# A two-helix minibinder face against TraN

A phenylalanine on a loop of the bacterial conjugal transfer protein TraN lies against the first helix of a 66-residue minibinder, amid a broad, largely hydrophobic site. The structures here are models, and every verdict on binding comes from a computed assessment of the interface, with nothing measured.

Target sequence, possibly a single domain: MCHYVGTYCTEKWALIGCVQSKKVYCCFNSKLARIINEQGRNQLQSFQPDMWGVPENPVCRGFTPEEFQMLDFSKIDLTEFFNDIKSNLPLPADVKQGAEQKIYDYYQNVQ

Starting binder: ETYVITLYANIRGRRRRDTLRIPADPDAIARLLEFVARAVQEVERQGGDAAELERQALRALLKILQ

The predicted pose of the binder on its target:
Amino acid sequence: MCHYVGTYCTEKWALIGCVQSKKVYCCFNSKLARIINEQGRNQLQSFQPDMWGVPENPVCRGFTPEEFQMLDFSKIDLTEFFNDIKSNLPLPADVKQGAEQKIYDYYQNVQ
Amino acid sequence: ETYVITLYANIRGRRRRDTLRIPADPDAIARLLEFVARAVQEVERQGGDAAELERQALRALLKILQ
Repeated sequence: MCHYVGTYCTEKWALIGCVQSKKVYCCFNSKLARIINEQGRNQLQSFQPDMWGVPENPVCRGFTPEEFQMLDFSKIDLTEFFNDIKSNLPLPADVKQGAEQKIYDYYQNVQ
Repeated sequence: ETYVITLYANIRGRRRRDTLRIPADPDAIARLLEFVARAVQEVERQGGDAAELERQALRALLKILQ
């Protein structure tokens, strides 16, 4: 799972301008890591104003222990992660359906 | 009442585990998510496989929600 940071010019000719560009991503080994970084960085001043840096110098690091302590995990929406429940767990269908309803109810009622 | 959640991961051929005890209150899900987030980041840092942790996290969440 990768987060697109941006595109920047890697080769420029004096009269023509940019002739080669590079697309830059921060990649995570898991969906949870990507989602928590994408939503958690919004909560922290240590990542402001450019949460992901610039394409020439991206900020792909994880959180420090102090940053983890400052995160409010109740505000992180994991609906995308939970939508994979039917495809990722070898559970009976009725258990999956019950779990999906409880997760939906949780996010409807939690502020 | 207390939920006891144990997470397992394989890191470079070694099976690692960690355990969290969570009070059964309205903040239990947030505490589980913080525990899992820290574990996932540490497993990735050590070159392990975080996908098993994600599946374990979902099962722990179902236990809390029942």

Each mutant is made from the template, the best design so far, and compared with it. Substituted residues belong to the binder, and the residues they touch belong to the target.

## The first helix and the target's Phe68 and Phe73

The first mutant has phenylalanine in place of Arg38, which rests against target Phe68. It is a much poorer predicted binder, with no reliable pose. A rigid ring may be unable to lie along Phe68 as arginine's flexible stem does.

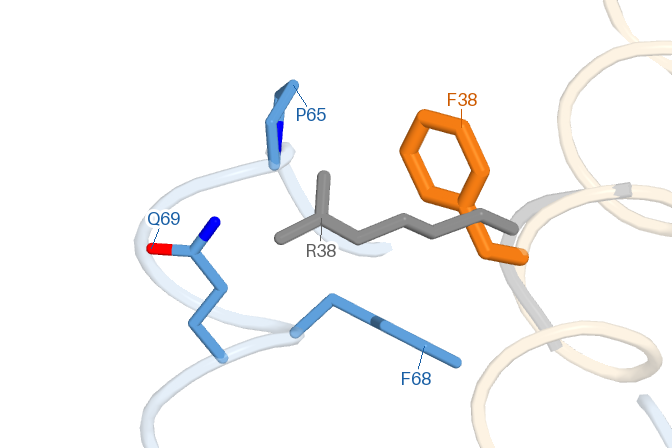
Phenylalanine in place of Arg38 near target Pro65, Phe68 and Gln69, with the old side chain gray, the new one orange and the target's residues blue. Here and below, any dashes link polar atoms that lie close in one sampled model; the text goes by what most predictions agree on, which may be fewer bonds.

The same substitution is next combined with arginine in place of Glu34, which touches Phe73, and asparagine in place of Gln41, which meets Gly62 and Phe68 and hydrogen-bonds to the Phe63 backbone. Computed binding goes down. The pose is uncertain, and Phe38 alone could account for the loss.

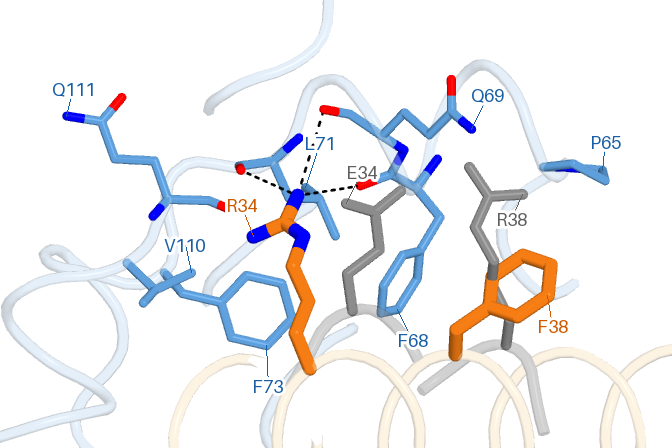
Arginine in place of Glu34 and phenylalanine in place of Arg38, near target Phe68, Leu71 and Phe73.

Another mutant has arginine in place of Leu33, phenylalanine in place of Glu34 and glutamate in place of Arg59. The old residues touch Phe73 and Leu78, Phe73 alone, and the fringe of Leu89, respectively. The modelled interface deteriorates sharply, leaving no dependable pose. Burying a charge at position 33 is one plausible cause.

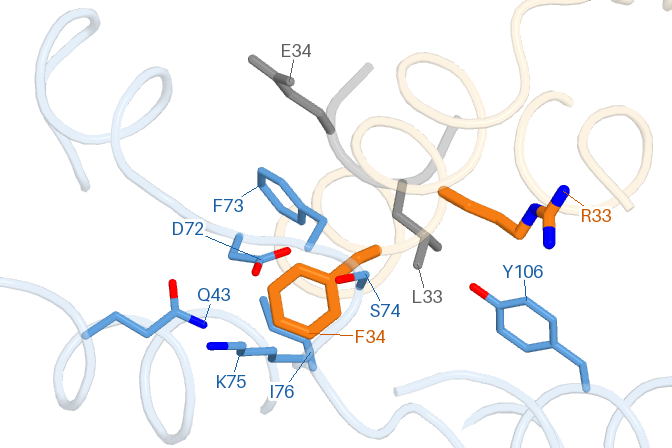
Arginine in place of Leu33 and phenylalanine in place of Glu34, overlaid on the template's pose near target Phe73 and Tyr106.

## Contacts on both helices

Tryptophan in place of Glu34, beside Phe73, comes with glutamine in place of Glu54 and tryptophan in place of Leu65. Glu54 hydrogen-bonds to Ser30 and the backbone of Lys31 and Leu32, while Leu65 lies against Lys102 and Ile103. Computed binding falls steeply, and no pose is trustworthy. Glutamine may suit those backbone groups less than a carboxylate does, though either bulky ring could also be responsible.

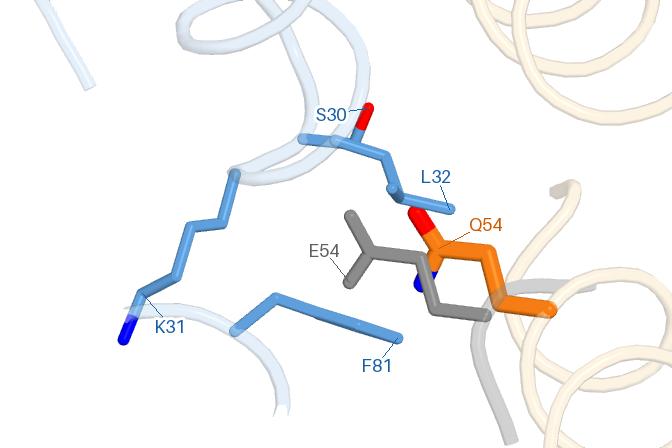
Glutamine in place of Glu54, overlaid on the template's pose near target Ser30, Lys31, Leu32 and Phe81.

Glutamine in place of Arg38 changes the contact with Phe68 on its own. This mutant is a poorer predicted binder, without a settled pose. Since neither a ring nor a neutral amide substitutes well, arginine's length or charge probably matters.

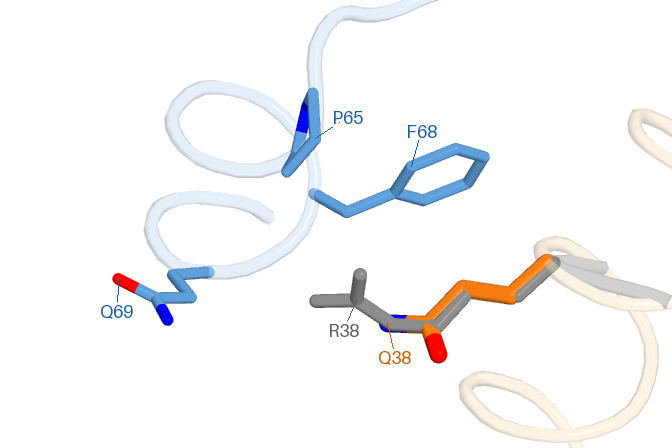
Glutamine in place of Arg38, overlaid on the template's pose near target Pro65, Phe68 and Gln69.

Asparagine in place of Gln41, at the Phe63 backbone, is joined by glycine in place of Ala30, which touches Phe73 and Ser74, and methionine in place of Leu61, which touches Phe82 and Ile103. Computed binding stays about level. The pose shifts: Asn41 keeps the hydrogen bond and lies against Phe63 and Phe68, Gly30 only grazes Tyr106 and Tyr107, and Met61 has no steady partner. Gains and losses may cancel.

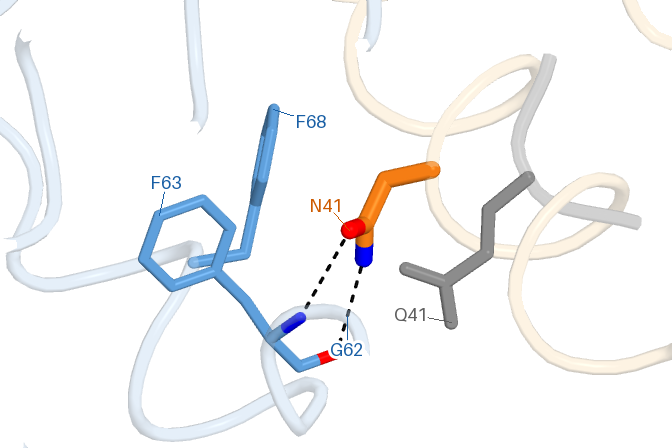
Asparagine in place of Gln41, near target Gly62, Phe63 and Phe68.

The next mutant has valine in place of Ile11, a strand residue with no steady target contact, arginine in place of Glu34, beside Phe73, and asparagine in place of Gln41, at Phe63. The modelled interface improves greatly, and this becomes the template. Arg34 keeps Phe73 and adds a hydrogen bond to the Leu71 backbone, Asn41 holds Phe63 and Phe68, and Val11 stays clear of the target. Arginine can cover a ring while donating to a carbonyl, which may explain the gain, but no substitution here is tested alone.

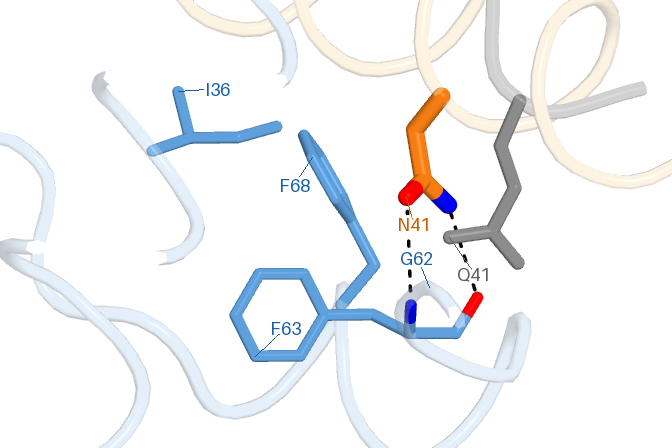
Asparagine in place of Gln41, near target Ile36, Gly62, Phe63 and Phe68.

## The aromatic patch and the backbone contacts

Glutamate in place of Tyr3, phenylalanine in place of Leu33 and lysine in place of Glu54 are tried together. Tyr3 skims Lys102, Leu33 now sits among Leu78, Phe82 and Tyr106, and Glu54 binds the Lys31 and Leu32 backbone. The result is a far poorer predicted binder that cannot be placed with confidence. Lysine cannot accept hydrogen bonds from backbone amides, and the ring at 33 may be too large.

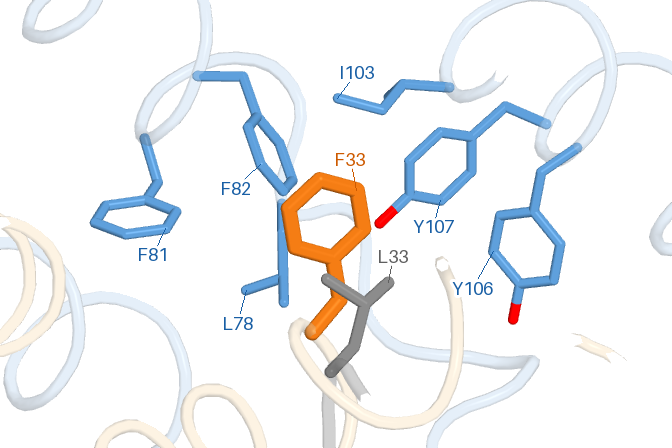
Phenylalanine in place of Leu33, overlaid on the template's pose near target Leu78, Phe81, Phe82 and Tyr106.

Methionine in place of Asn41 and serine in place of Glu44 alter residues bonded to the backbone of Phe63 and Asn29, respectively. With them comes glutamate in place of Leu65, which touches Ala99, Lys102 and Ile103. Computed binding drops heavily, and the pose is unresolved. Lost hydrogen bonds and a charge on a hydrophobic patch could all contribute.

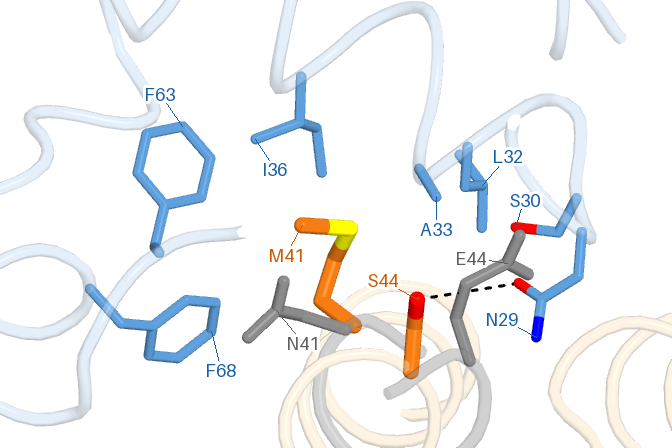
Methionine in place of Asn41 and serine in place of Glu44, near target Asn29, Ser30, Phe63 and Phe68.

Histidine in place of Ala50 changes a residue that just brushes Asn29 and Ser30. The modelled interface deteriorates severely, with no credible pose. The gap beside this target loop may have room only for a small side chain.

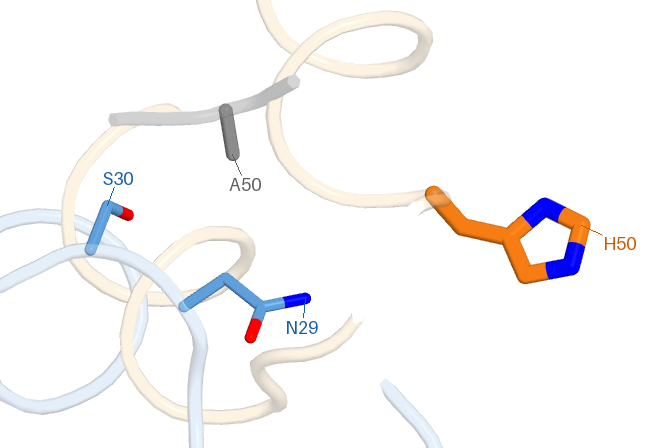
Histidine in place of Ala50, overlaid on the template's pose near target Asn29 and Ser30.

## The target's C-terminal helix

One mutant combines tyrosine in place of Ile29, glutamate in place of Arg45 and alanine in place of Leu65. Ile29 touches Lys102 and Tyr106, Arg45 bonds to the Phe63 backbone, and Leu65 covers Ala99, Lys102 and Ile103. It is a much poorer predicted binder, and its pose is uncertain. Glutamate cannot replace arginine as a donor and alanine covers less surface, but the effects cannot be separated.

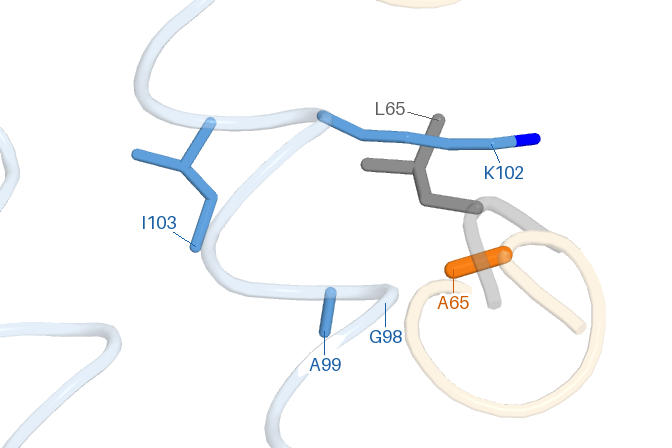
Alanine in place of Leu65, near target Ala99, Lys102 and Ile103.

Tryptophan in place of Tyr3 enlarges a strand residue that hardly reaches Lys102. Computed binding is essentially unchanged, and the template stays. Trp3 makes no steady contact, suggesting that this position is peripheral.

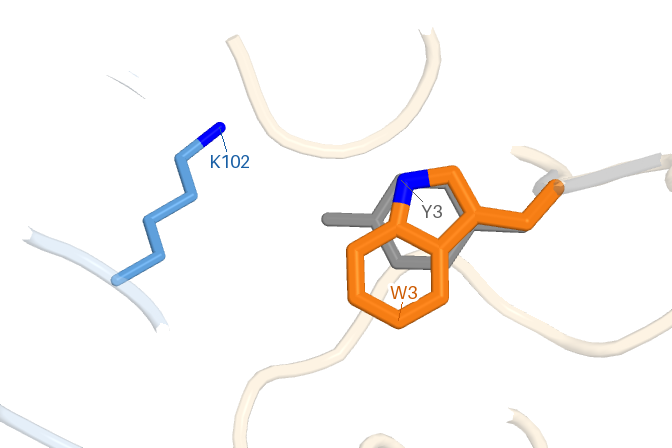
Tryptophan in place of Tyr3, near target Lys102.

Methionine in place of Leu62 alters the contact with Leu91 and Ala99. The modelled interface holds steady, so the template is retained. Met62 additionally reaches Phe82 and Ile85, but these extra contacts bring no evident benefit.

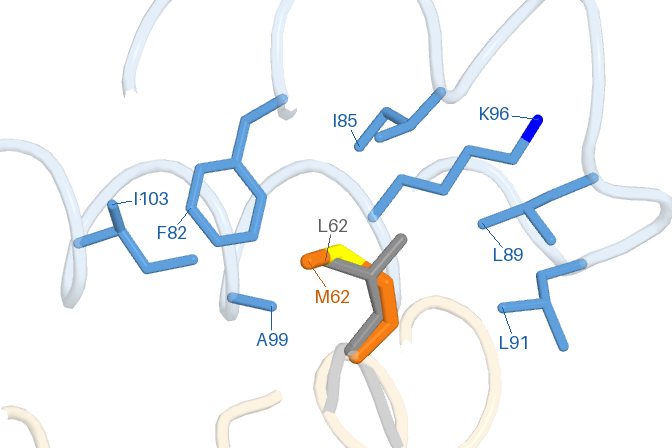
Methionine in place of Leu62, near target Phe82, Ile85, Leu91 and Ala99.

Isoleucine in place of that same Leu62 comes with histidine in place of Leu33, in the aromatic patch, and methionine in place of Ala51, at the edge of Asn29 and Ser30. Computed binding goes down a long way, and no pose is dependable. A polar ring at 33 or added bulk at 51 may be responsible, and the effect of Ile62 is unknown.

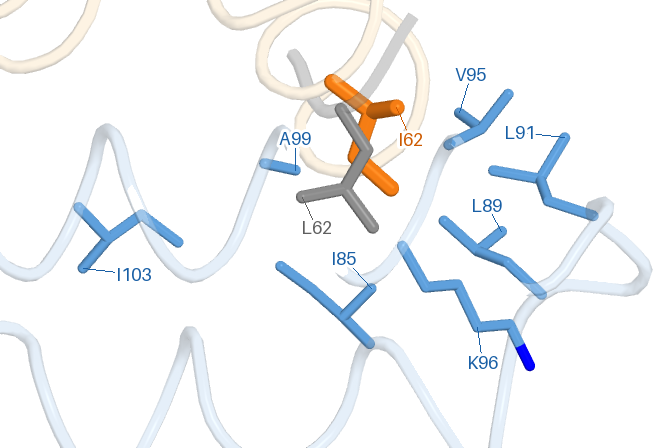
Isoleucine in place of Leu62, near target Ile85, Leu91 and Ala99.

## The second helix between the target's Ser30 and Leu89

Phenylalanine in place of Glu54 changes the residue that touches Ser30 and Phe81 and bonds to the Lys31 and Leu32 backbone. The mutant is a far poorer predicted binder, lacking a reliable pose. Those backbone amides begin a target helix, where an acidic cap is favorable, and a ring presumably leaves them unsatisfied.

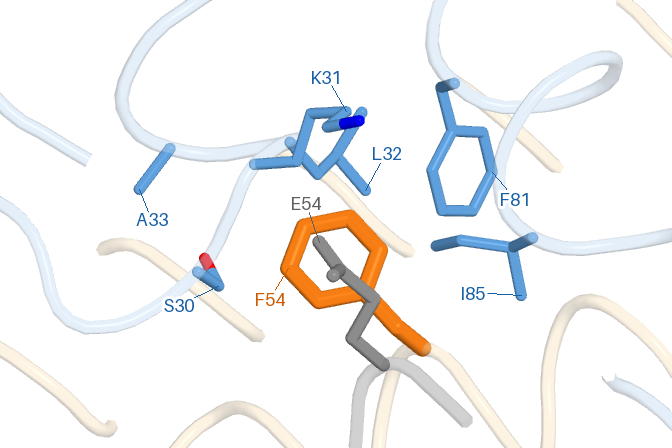
Phenylalanine in place of Glu54, overlaid on the template's pose near target Ser30, Lys31, Leu32 and Phe81.

Leucine in place of Ala51 enlarges another residue that grazes Asn29 and Ser30. The modelled interface deteriorates markedly. Leu51 still only grazes them, while binder Leu58 loses Phe82 and Leu89, and binder Leu62 loses Ala99. The added bulk may lever the helix away.

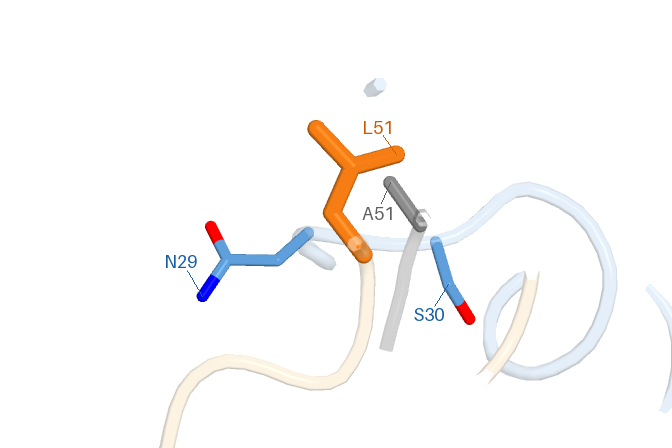
Leucine in place of Ala51, near target Asn29 and Ser30.

Aspartate in place of the capping Glu54 is combined with arginine in place of Lys63, beside Leu91, and phenylalanine in place of Leu65, beside Ala99, Lys102 and Ile103. Computed binding goes down. Asp54 preserves the backbone bonds and Phe65 keeps Lys102 and Ile103, but Ala99 is lost and Arg63 has no steady contact. The shorter acid or larger ring may alter how the helix sits.

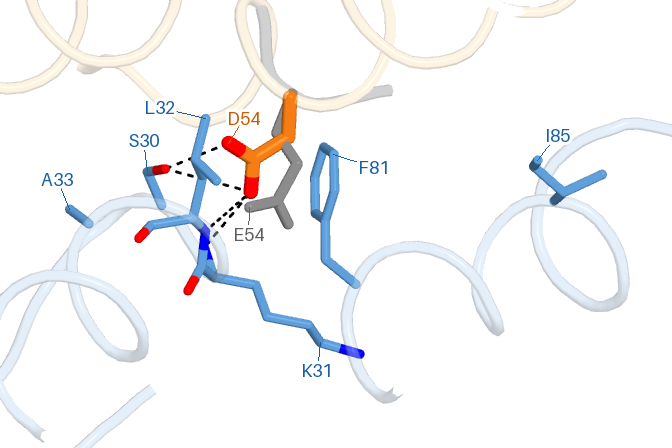
Aspartate in place of Glu54, near target Ser30, Lys31, Leu32 and Phe81.

Threonine in place of Val40, valine in place of Glu42 and valine in place of Leu58 come together. Val40 touches Leu32, Glu42 brushes Pro65, and Leu58 spans Phe81, Phe82, Ile85 and Leu89. This is a much poorer predicted binder. Thr40 moves to Ala33, Val42 has no steady partner, and Val58 retains only Phe81 and Ile85. Shortened reach at 58 may contribute, as may placing β-branched residues in helices.

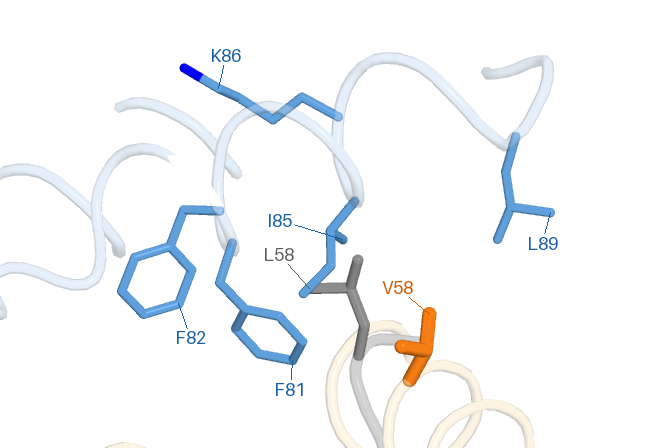
Valine in place of Leu58, near target Phe81, Phe82, Ile85 and Leu89.

Lysine in place of Leu58 puts a charge on that same hydrophobic stretch. The modelled interface improves, and the mutant becomes the template. Lys58 also keeps Phe81 and Ile85 while giving up Phe82 and Leu89, but it forms a salt bridge with Asp84. Its long stem probably preserves enough packing while its tip reaches an acid that neither leucine nor valine can pair with.

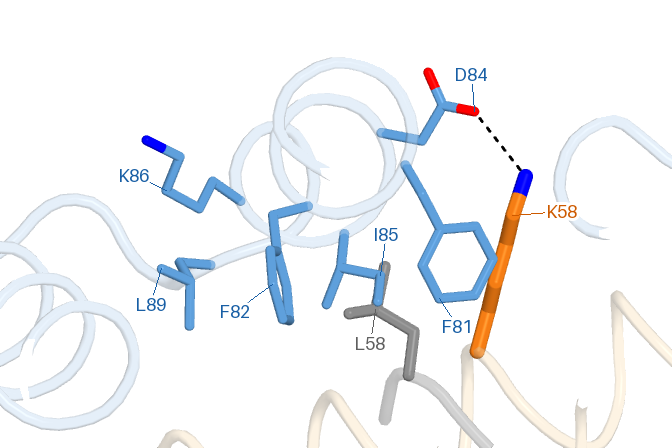
Lysine in place of Leu58, near target Phe81, Asp84 and Ile85.

## What the site favors

The best design carries Val11, Arg34, Asn41 and Lys58, and is a far better predicted binder than the start, with a confidently modelled interface.

Its sequence: ETYVITLYANVRGRRRRDTLRIPADPDAIARLLRFVARAVNEVERQGGDAAELERQAKRALLKILQ

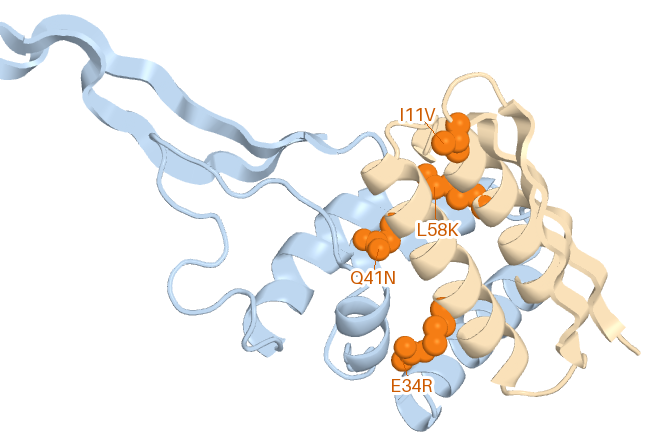
The final complex, with the target pale blue, the binder pale orange and the side chains that differ from the start as orange spheres.

The predictions favor an aliphatic core on the binder: Ile29 and Leu33 against the target's Phe82 and Tyr106, Leu61 and Leu62 against Ile85, and Leu65 against Ala99 and Ile103. Methionine is tolerated at 62. Replacements at 29, 33 and 65 all accompany poorer computed binding, though always alongside other substitutions.

Around that core, the models favor polar side chains that reach the target's backbone: Asn41 and Arg45 at Phe63, Glu44 at Asn29 and Ser30, and Glu54 at Lys31 and Leu32. Long basic residues suit the rim, with Arg34 on Phe73, Arg38 on Phe68 and Lys58 paired with Asp84. The clearest things to avoid, on these predictions, are replacing Arg38, putting a ring in place of Glu54, and adding bulk at Ala50 or Ala51.